# Editing a nanobody against a DUF4926 domain-containing protein

The target was a DUF4926 domain-containing protein from the PVC group: MVLSDWSPPFPTLLEAQGMFHEYDVVELTKALSESLRVGTRGAIVMVYPGAQPEYEVEFVDELGQTIAVCTVSPDKIRLTTDAAQ

The starting nanobody, numbered sequentially along its chain, was: DVQLVESGGGLVHPGGSLRLSCAASGRTFSIAAMGWFRQAPGKDREFVAAIIWRSGRTYYADSVQGRFTISRDNDKNSVYLQMNSLKPEDTAVYYCAAETETIFTMSAGEWDYWGRGTQVTVSS

Co-folded model of the target and the binder:
């Protein structure tokens, strides 16, 4: 055994390059189904790290009720720009 | 191809408890989520609870939060719905459902596989 078993990328460096983090508020940039259209908002509840990261997102309706939970690639979501706060 | 069989329904008095079971068979390695829906007469089928296979996270309709618990038995390819503090408005046919894509929704129309249903009646 010549080398240690792993050297994972540090999340902070990947975060600085535009990756998403647990509890980020996001919206769909591509439709996933009839009920999950572009602009549907959600929150990241799990990050699956790796060379091609995936995100478990809890999507909500306009009343804040959960309508779906999906695992999506980062190209299907973006941080929400809603400034209503 | 996944087959789902529910059991555990019945008649119970208000405030009582029931435990529903759903056994999955067939191509169970492809299951990404399992859950429960219910349908009262003359109403649409509505989401009750789900569990995500990859994360183990559970999700509940507001109307059952705190009273119902979904769980799974990894060895038996089964999910369970423990229903406590039952109310007459919980009376419905309860359906087990399974999703094999990475997408599950609270909409019944977007789930791939369904059981035949089991009747739960909450009545004095």
């Amino acid at each position: 055994m010549v080398l240690s078993d792993w050297s994972p990328p540090f999340p902070t460096l990947l975060e600085a390059q535009g990756m998403f983090h647990e509890y980020d508020v996001v919206e769909l940039t591509k439709a996933l189904s009839e009920s999950l259209r572009v602009g549907t908002r959600g929150a990241i509840v799990m990050v699956y790290p790796g060379a091609q990261p995936e995100y478990e997102v809890e999507f909500v309706d306009e009343l804040g009720q959960t309508i779906a939970v999906c695992t999506v690639s980062p190209d299907k979501i973006r941080l929400t720009t809603d400034a209503a706060q | 191809d996944v087959q789902l069989v529910e059991s555990g329904g019945g008649l119970v008095h208000p405030g009582g408890s029931l435990r529903l079971s759903c056994a999955a068979s067939g191509r169970t390695f492809s299951i990404a989520a399992m859950g429960w829906f219910r349908q009262a007469p003359g109403k649409d089928r509505e989401f009750v609870a789900a569990i995500i296979w990859r994360s183990g996270r559970t999700y509940y309709a507001d109307s059952v939060q705190g009273r119902f618990t979904i769980s799974r038995d990894n060895d038996k390819n089964s999910v369970y719905l423990q229903m406590n503090s039952l109310k007459p408005e919980d009376t419905a046919v309860y359906y087990c459902a399974a999703e094999t894509e990475t997408i599950f929704t609270m909409s019944a129309g977007e789930w791939d596989y369904w059981g035949r249903g089991t009747q739960v009646t909450v009545s004095s």

All structures and binding outcomes here were estimated computationally, and none was measured.

Trial 1. After Ile103Met and Met106Tyr in the binder's CDR3 loop, the predicted interaction was essentially undisturbed. Position 103 stayed against target Cys70 while trading Leu32 for Leu36. Tyr106, like the methionine, lay against target Thr66 and made a backbone hydrogen bond with Ile67. Neither edit was kept.

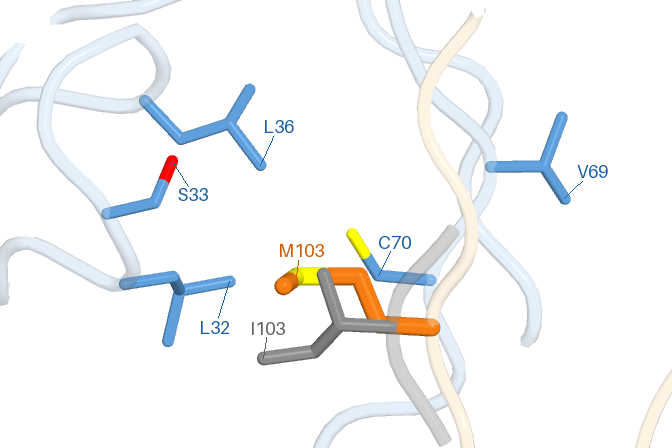
Ile103Met, with the old side chain gray, the new one orange, and target residues including Leu32, Leu36 and Cys70 blue. Dashes in these pictures mark polar contacts in a single prediction; the text follows the consensus of the predictions, so the two can differ.

Trial 2. Predicted binding by the Tyr59Leu, Ile103Tyr variant resembled that of the running best. In CDR2, Leu59 still touched target Val69 but lost the tyrosine's hydrogen bond to Glu56 and contact with Glu58. Tyr103 retained target Leu32 and Cys70. New contacts elsewhere, with target Val45 and Leu36, may have compensated. The starting design stayed.

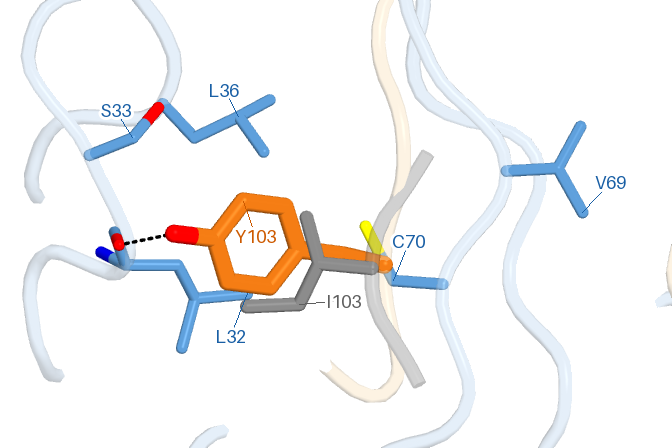
Ile103Tyr beside target Leu32, Leu36 and Cys70.

Trial 3. Versus the running best, the Ile52Tyr, Glu110Gln variant was predicted to be a far weaker binder and was dropped. Ile52 in CDR2 had rested against target Glu56 and Val69, while Glu110 in CDR3 only grazed Ser33 and Ser35. Tyrosine may have been too bulky, but the variant could not be placed reliably, leaving its contacts unknown.

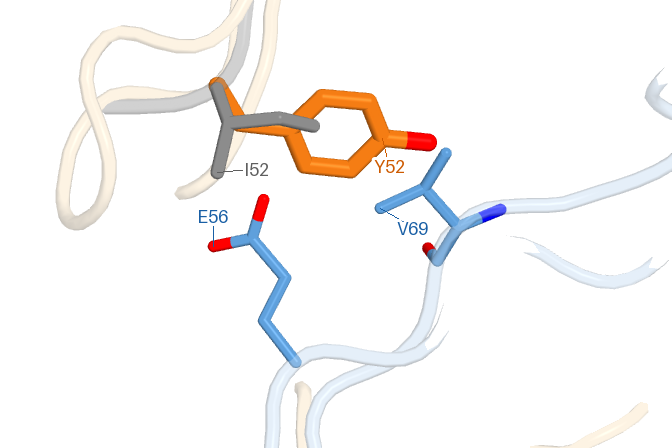
Ile52Tyr, overlaid on the earlier pose, near target Glu56 and Val69.

Trial 4. Arg54Tyr and Arg57Ala in CDR2 were expected to lower affinity sharply and were discarded. The arginines had formed salt bridges with target Glu54 and Glu56 and leaned on Tyr48 and Val45. No dependable pose emerged, plausibly because this acidic patch had lost its positive partners.

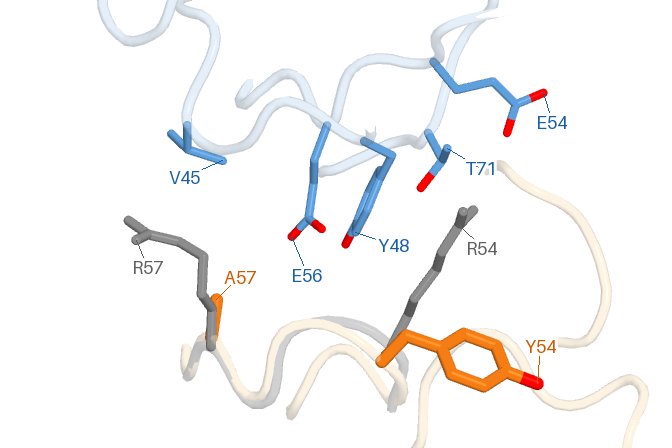
Arg54Tyr and Arg57Ala with target Val45, Tyr48, Glu54 and Glu56.

Trial 5. With Ile52Asn and Arg54Leu, the binder's modelled hold loosened greatly. Asparagine put a polar group where isoleucine had met target Val69, and leucine could not form a salt bridge with target Glu54. Either might explain why no convincing complex emerged, and both were dropped.

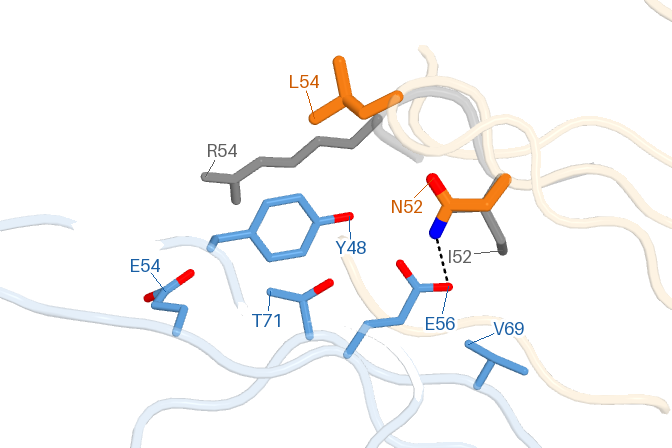
Ile52Asn and Arg54Leu near target Tyr48, Glu54 and Val69.

Trial 6. Phe104Arg and Met106Phe left the predicted hold about as it was. Arg104 lost the ring's packing against target Val69, while Phe106 kept Thr66 and added packing against Ile67. The backbone hydrogen bonds to target Val69 and Ile67 survived, suggesting that the main chain did much of the work here. Neither edit was adopted.

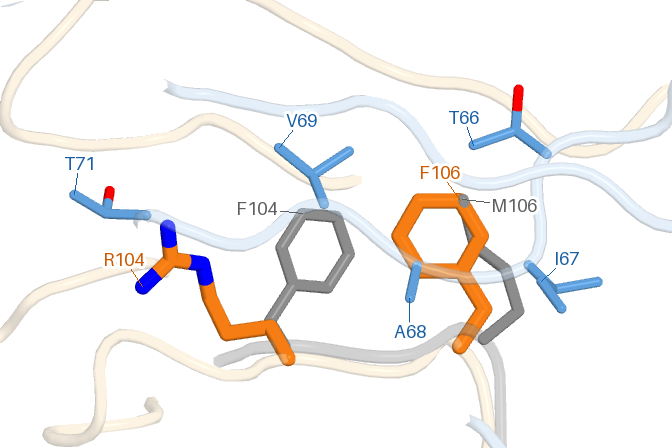
Phe104Arg and Met106Phe along target Thr66, Ile67 and Val69.

Trial 7. Due to Thr105Leu and Met106Tyr, the predicted interaction was greatly reinforced, and this variant became the running best. The pose shifted, with CDR3 sliding about one residue along the target strand. Thr105 had touched target Ala68, but Leu105 took over position 106's packing against Thr66 and backbone bond with Ile67, leaving Tyr106 at the fringe. Ile103 now made the backbone bond with target Val69, and Phe104 settled against Leu36 and Ala68. Thr102 exchanged its backbone bond with target Thr71 for contact with Cys70.

In CDR2, Arg57 and Tyr59 switched their polar contacts from target Glu56 to Glu58. Met106Tyr had brought no gain in trial 1, which points toward the leucine, although neither edit was tested alone.

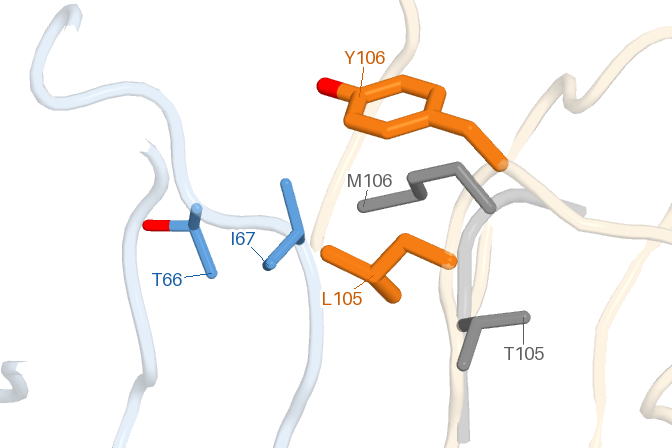
Thr105Leu and Met106Tyr near target Thr66 and Ile67, with the old binder overlaid on the new pose.

Trial 8. Computed binding by the Thr102Ile, Ile103Met variant resembled that of the new running best. Ile102 reached beyond target Cys70 to Leu32 and Leu36, Met103 added packing against Val69, and binder Arg57 regained its salt bridge with Glu56. The contacts did not explain the lack of gain, and the edits were not kept.

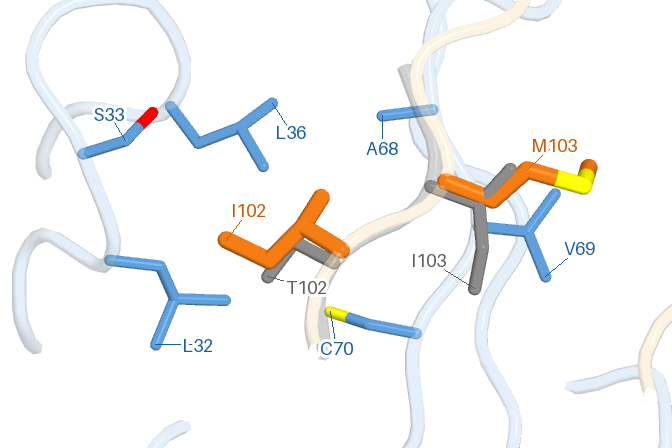
Thr102Ile and Ile103Met with target Leu32, Leu36, Val69 and Cys70.

Trial 9. Versus the running best, the Glu99Val, Phe104Arg variant was a far weaker binder in the predictions, had no reliable pose and was rejected. Glu99 in CDR3 had made no consistent target contact. Arginine at 104 had been tolerated in trial 6, but that position now faced nonpolar target Leu36 and Ala68, where a charge probably fitted poorly.

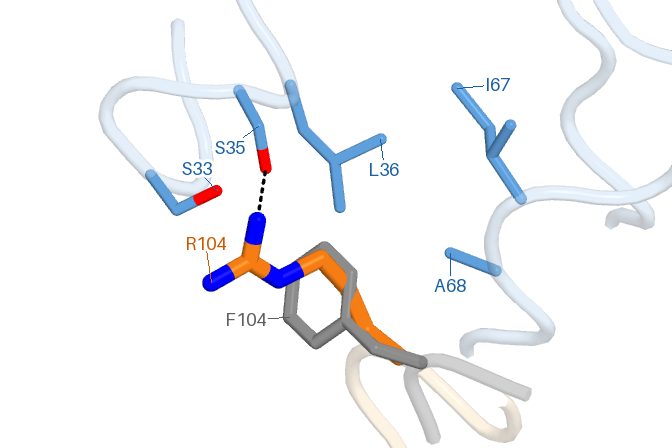
Phe104Arg beside target Ser35, Leu36 and Ala68.

Trial 10. Ile52Arg and Arg54Phe in the binder were expected to cut affinity severely and were set aside. The pair removed the charge facing target Glu54 and put one beside nonpolar Val69. No trustworthy pose resulted, suggesting that preserving the loop's net charge was not enough.

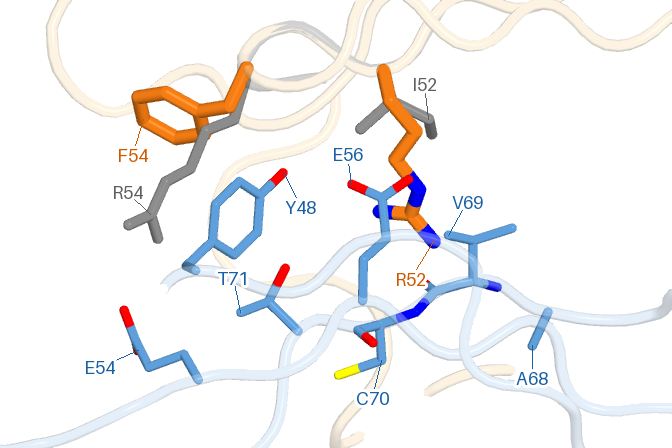
Ile52Arg and Arg54Phe, overlaid on the earlier pose, near target Tyr48, Glu54 and Val69.

Trial 11. With Thr102Ile and Phe104Gln, the computed hold loosened drastically, and the variant, lacking a clear pose, was dropped. Ile102 had been tolerated in trial 8, so suspicion fell on glutamine, a polar substitute for the ring that had covered target Leu36 and Ala68.

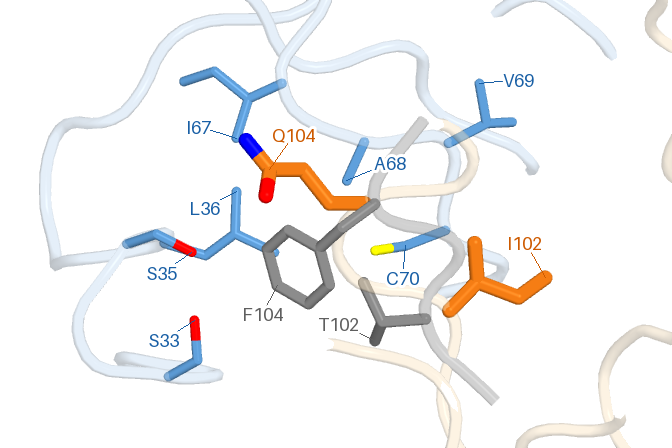
Phe104Gln and Thr102Ile with target Leu36, Ala68 and Cys70.

Trial 12. Ile52Asn and Tyr106Asn left the predicted hold far looser and were not kept. The new contacts could not be established. Tyr106 had only brushed target Thr66 and Ile67, so losing the isoleucine's hydrophobic contact with Val69 seemed the likelier cause.

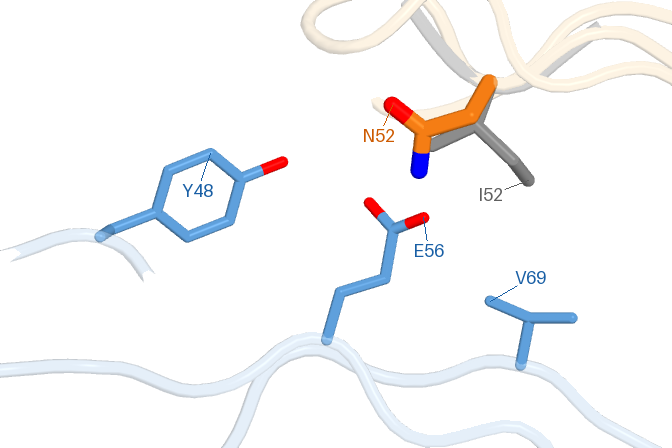
Ile52Asn, overlaid on the earlier pose, near target Tyr48, Glu56 and Val69.

Trial 13. Due to Ser55Val and Phe104Gln, the modelled interaction was badly undermined, with no credible pose, and both were discarded. In CDR2, valine lacked the hydroxyl that serine had offered target Glu56. Glutamine again replaced the ring against target Leu36 and Ala68, so either edit could have contributed.

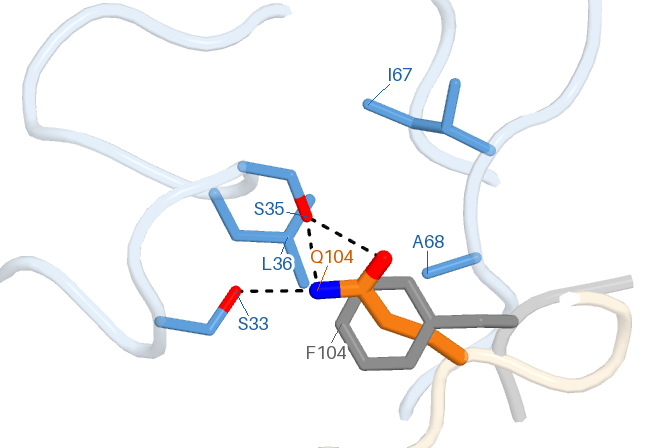
Phe104Gln beside target Ser35, Leu36 and Ala68.

Trial 14. Predicted binding by the Ile52Val, Arg54Ala variant trailed far behind the running best, which stayed in place. Valine only trimmed the side chain touching target Val69, whereas alanine could supply neither the salt bridge to Glu54 nor the reach to Tyr48. That larger change probably mattered more, though the pose was too uncertain to tell.

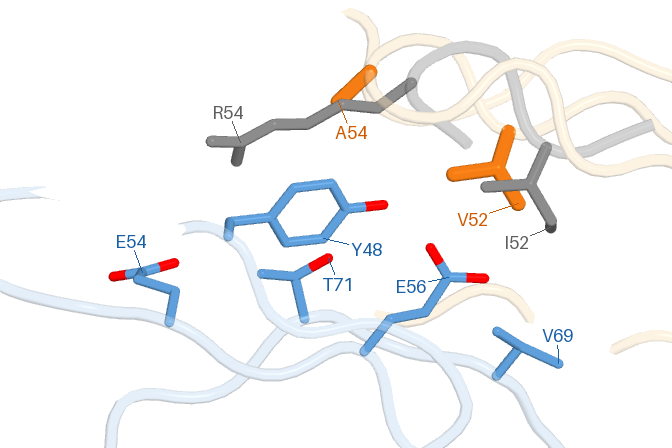
Arg54Ala and Ile52Val with target Tyr48, Glu54 and Val69.

Trial 15. Versus the running best, the Ser55Glu, Arg57Lys variant was computed to be much weaker and was rejected. Glutamate replaced a hydrogen bond donor to target Glu56 with a like charge, inviting repulsion. Lysine stayed positive but may not have reproduced arginine's salt bridge to target Glu58. No firm pose distinguished these explanations.

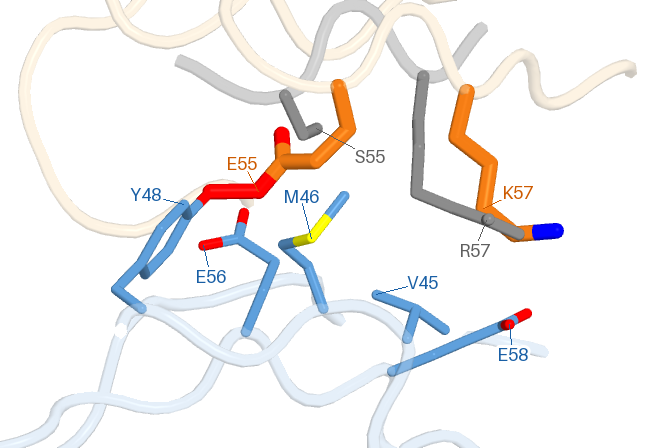
Ser55Glu and Arg57Lys near target Val45, Glu56 and Glu58.

Trial 16. Tyr59Leu and Tyr106Glu in the binder were expected to lower affinity greatly, gave no reliable complex and were dropped. Tyr59 had hydrogen-bonded to target Glu58 and touched Val69. Leucine had been tolerated there in trial 2, so perhaps the shifted pose depended more on tyrosine, or the acidic target disfavored another negative charge.

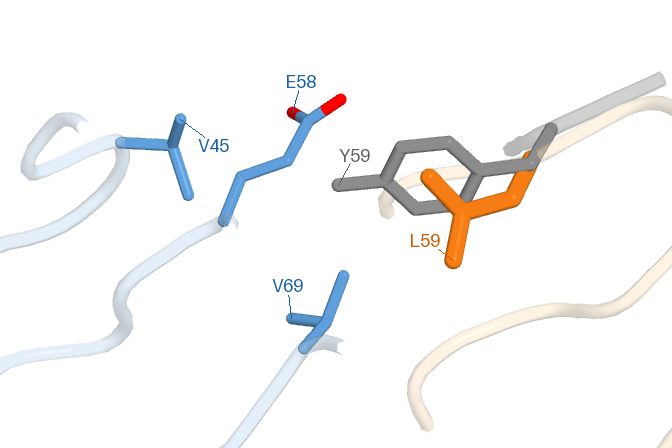
Tyr59Leu beside target Val45, Glu58 and Val69.

Trial 17. With Thr102Ile and Ile103Leu, the modelled hold was roughly unchanged. Ile102 again added target Leu32 and Leu36, while Leu103 kept the backbone bond with Val69 and also nestled against it. As in trial 8, extra contacts brought no clear benefit, and the running best stood.

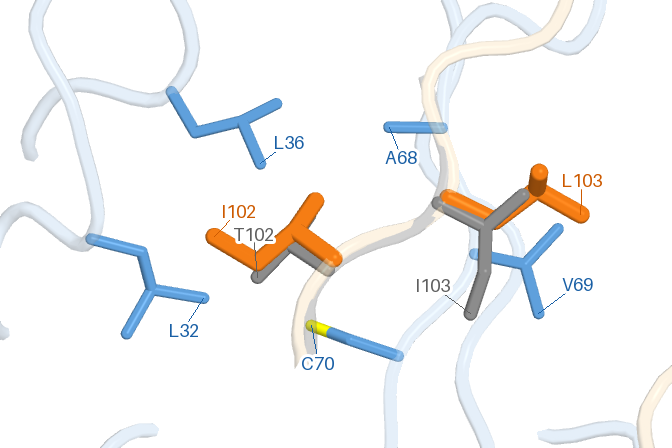
Thr102Ile and Ile103Leu with target Leu32, Leu36, Val69 and Cys70.

Trial 18. Ile31Thr and Thr102Ile left the predicted hold tighter, and both were carried forward. Position 31 in CDR1 had no consistent target contact before or after. Ile102 extended from target Cys70 to Leu32 and Leu36, a sensible hydrophobic match. Yet the same contacts had brought no gain in trials 8 and 17, so retaining Ile103, or an indirect effect of Thr31, may have mattered.

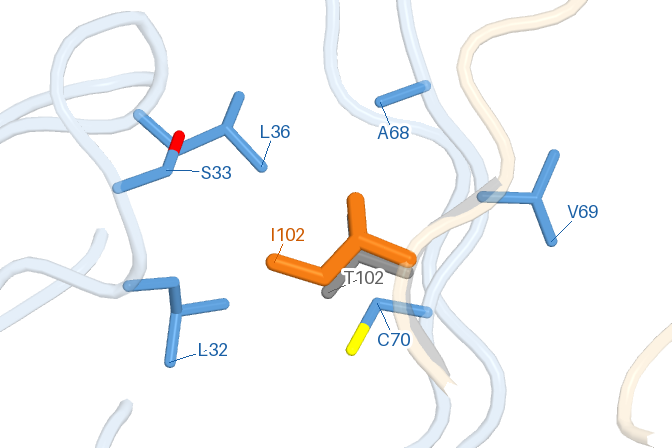
Thr102Ile beside target Leu32, Leu36 and Cys70.

Trial 19. Due to Arg57Lys and Leu105Phe, the predicted interaction was undermined, and neither was kept. Lys57 still touched target Val45 but lost the salt bridge to Glu58. Leu105 had by now only skimmed the target, whereas Phe105 pressed against Thr66 and Val69, and binder Tyr106 gained a hydrogen bond to Gln65. These additions apparently did not offset the lost bridge.

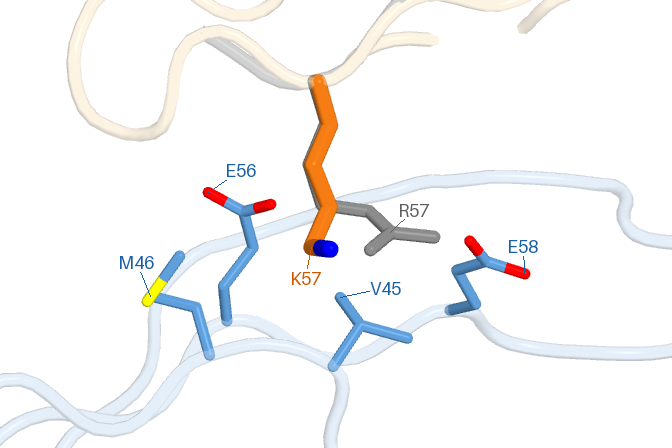
Arg57Lys near target Val45, Glu56 and Glu58.

The best design overall came from trial 18 and carried Ile31Thr, Thr102Ile, Thr105Leu and Met106Tyr. It was predicted to bind far better than the start, with moderate confidence in the modelled interface.

Its sequence was: DVQLVESGGGLVHPGGSLRLSCAASGRTFSTAAMGWFRQAPGKDREFVAAIIWRSGRTYYADSVQGRFTISRDNDKNSVYLQMNSLKPEDTAVYYCAAETEIIFLYSAGEWDYWGRGTQVTVSS

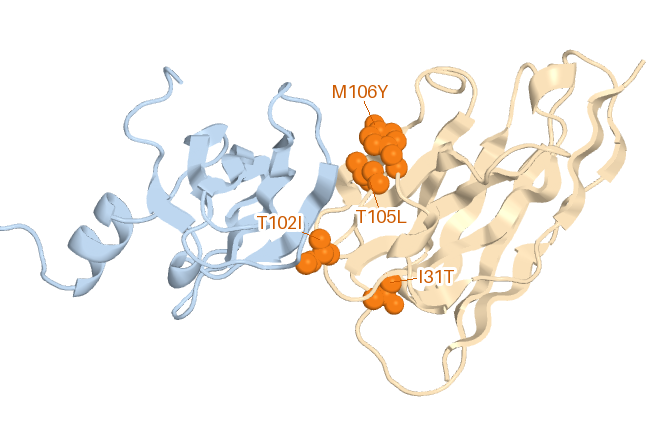
The final complex, with the target pale blue, the binder pale orange and side chains that differ from the start as orange spheres.

Against this target, the predictions favored a CDR2 that complemented the acidic strand. That meant binder Arg54 paired with target Glu54 and Arg57 with Glu58, while the hydroxyls of Ser55 and Tyr59 bonded to target Glu56 and Glu58. Nonpolar Ile52 sat against target Val69.

In CDR3 they favored a hydrophobic stretch: Ile102 against target Leu32, Leu36 and Cys70, Ile103 with its backbone bonded to Val69, and aromatic Phe104 over Ser35, Leu36 and Ala68. Position 103 accepted other hydrophobic side chains. Leu105 and Tyr106 accompanied the largest gain but were not among the final design's main contacts.

The predictions argued against replacing binder Ile52 or either CDR2 arginine, even with lysine at 57, against valine or an acid at 55, and against polar or charged residues at 104 once the loop had shifted. Because every edit came in a pair, these preferences for single positions remain inferences.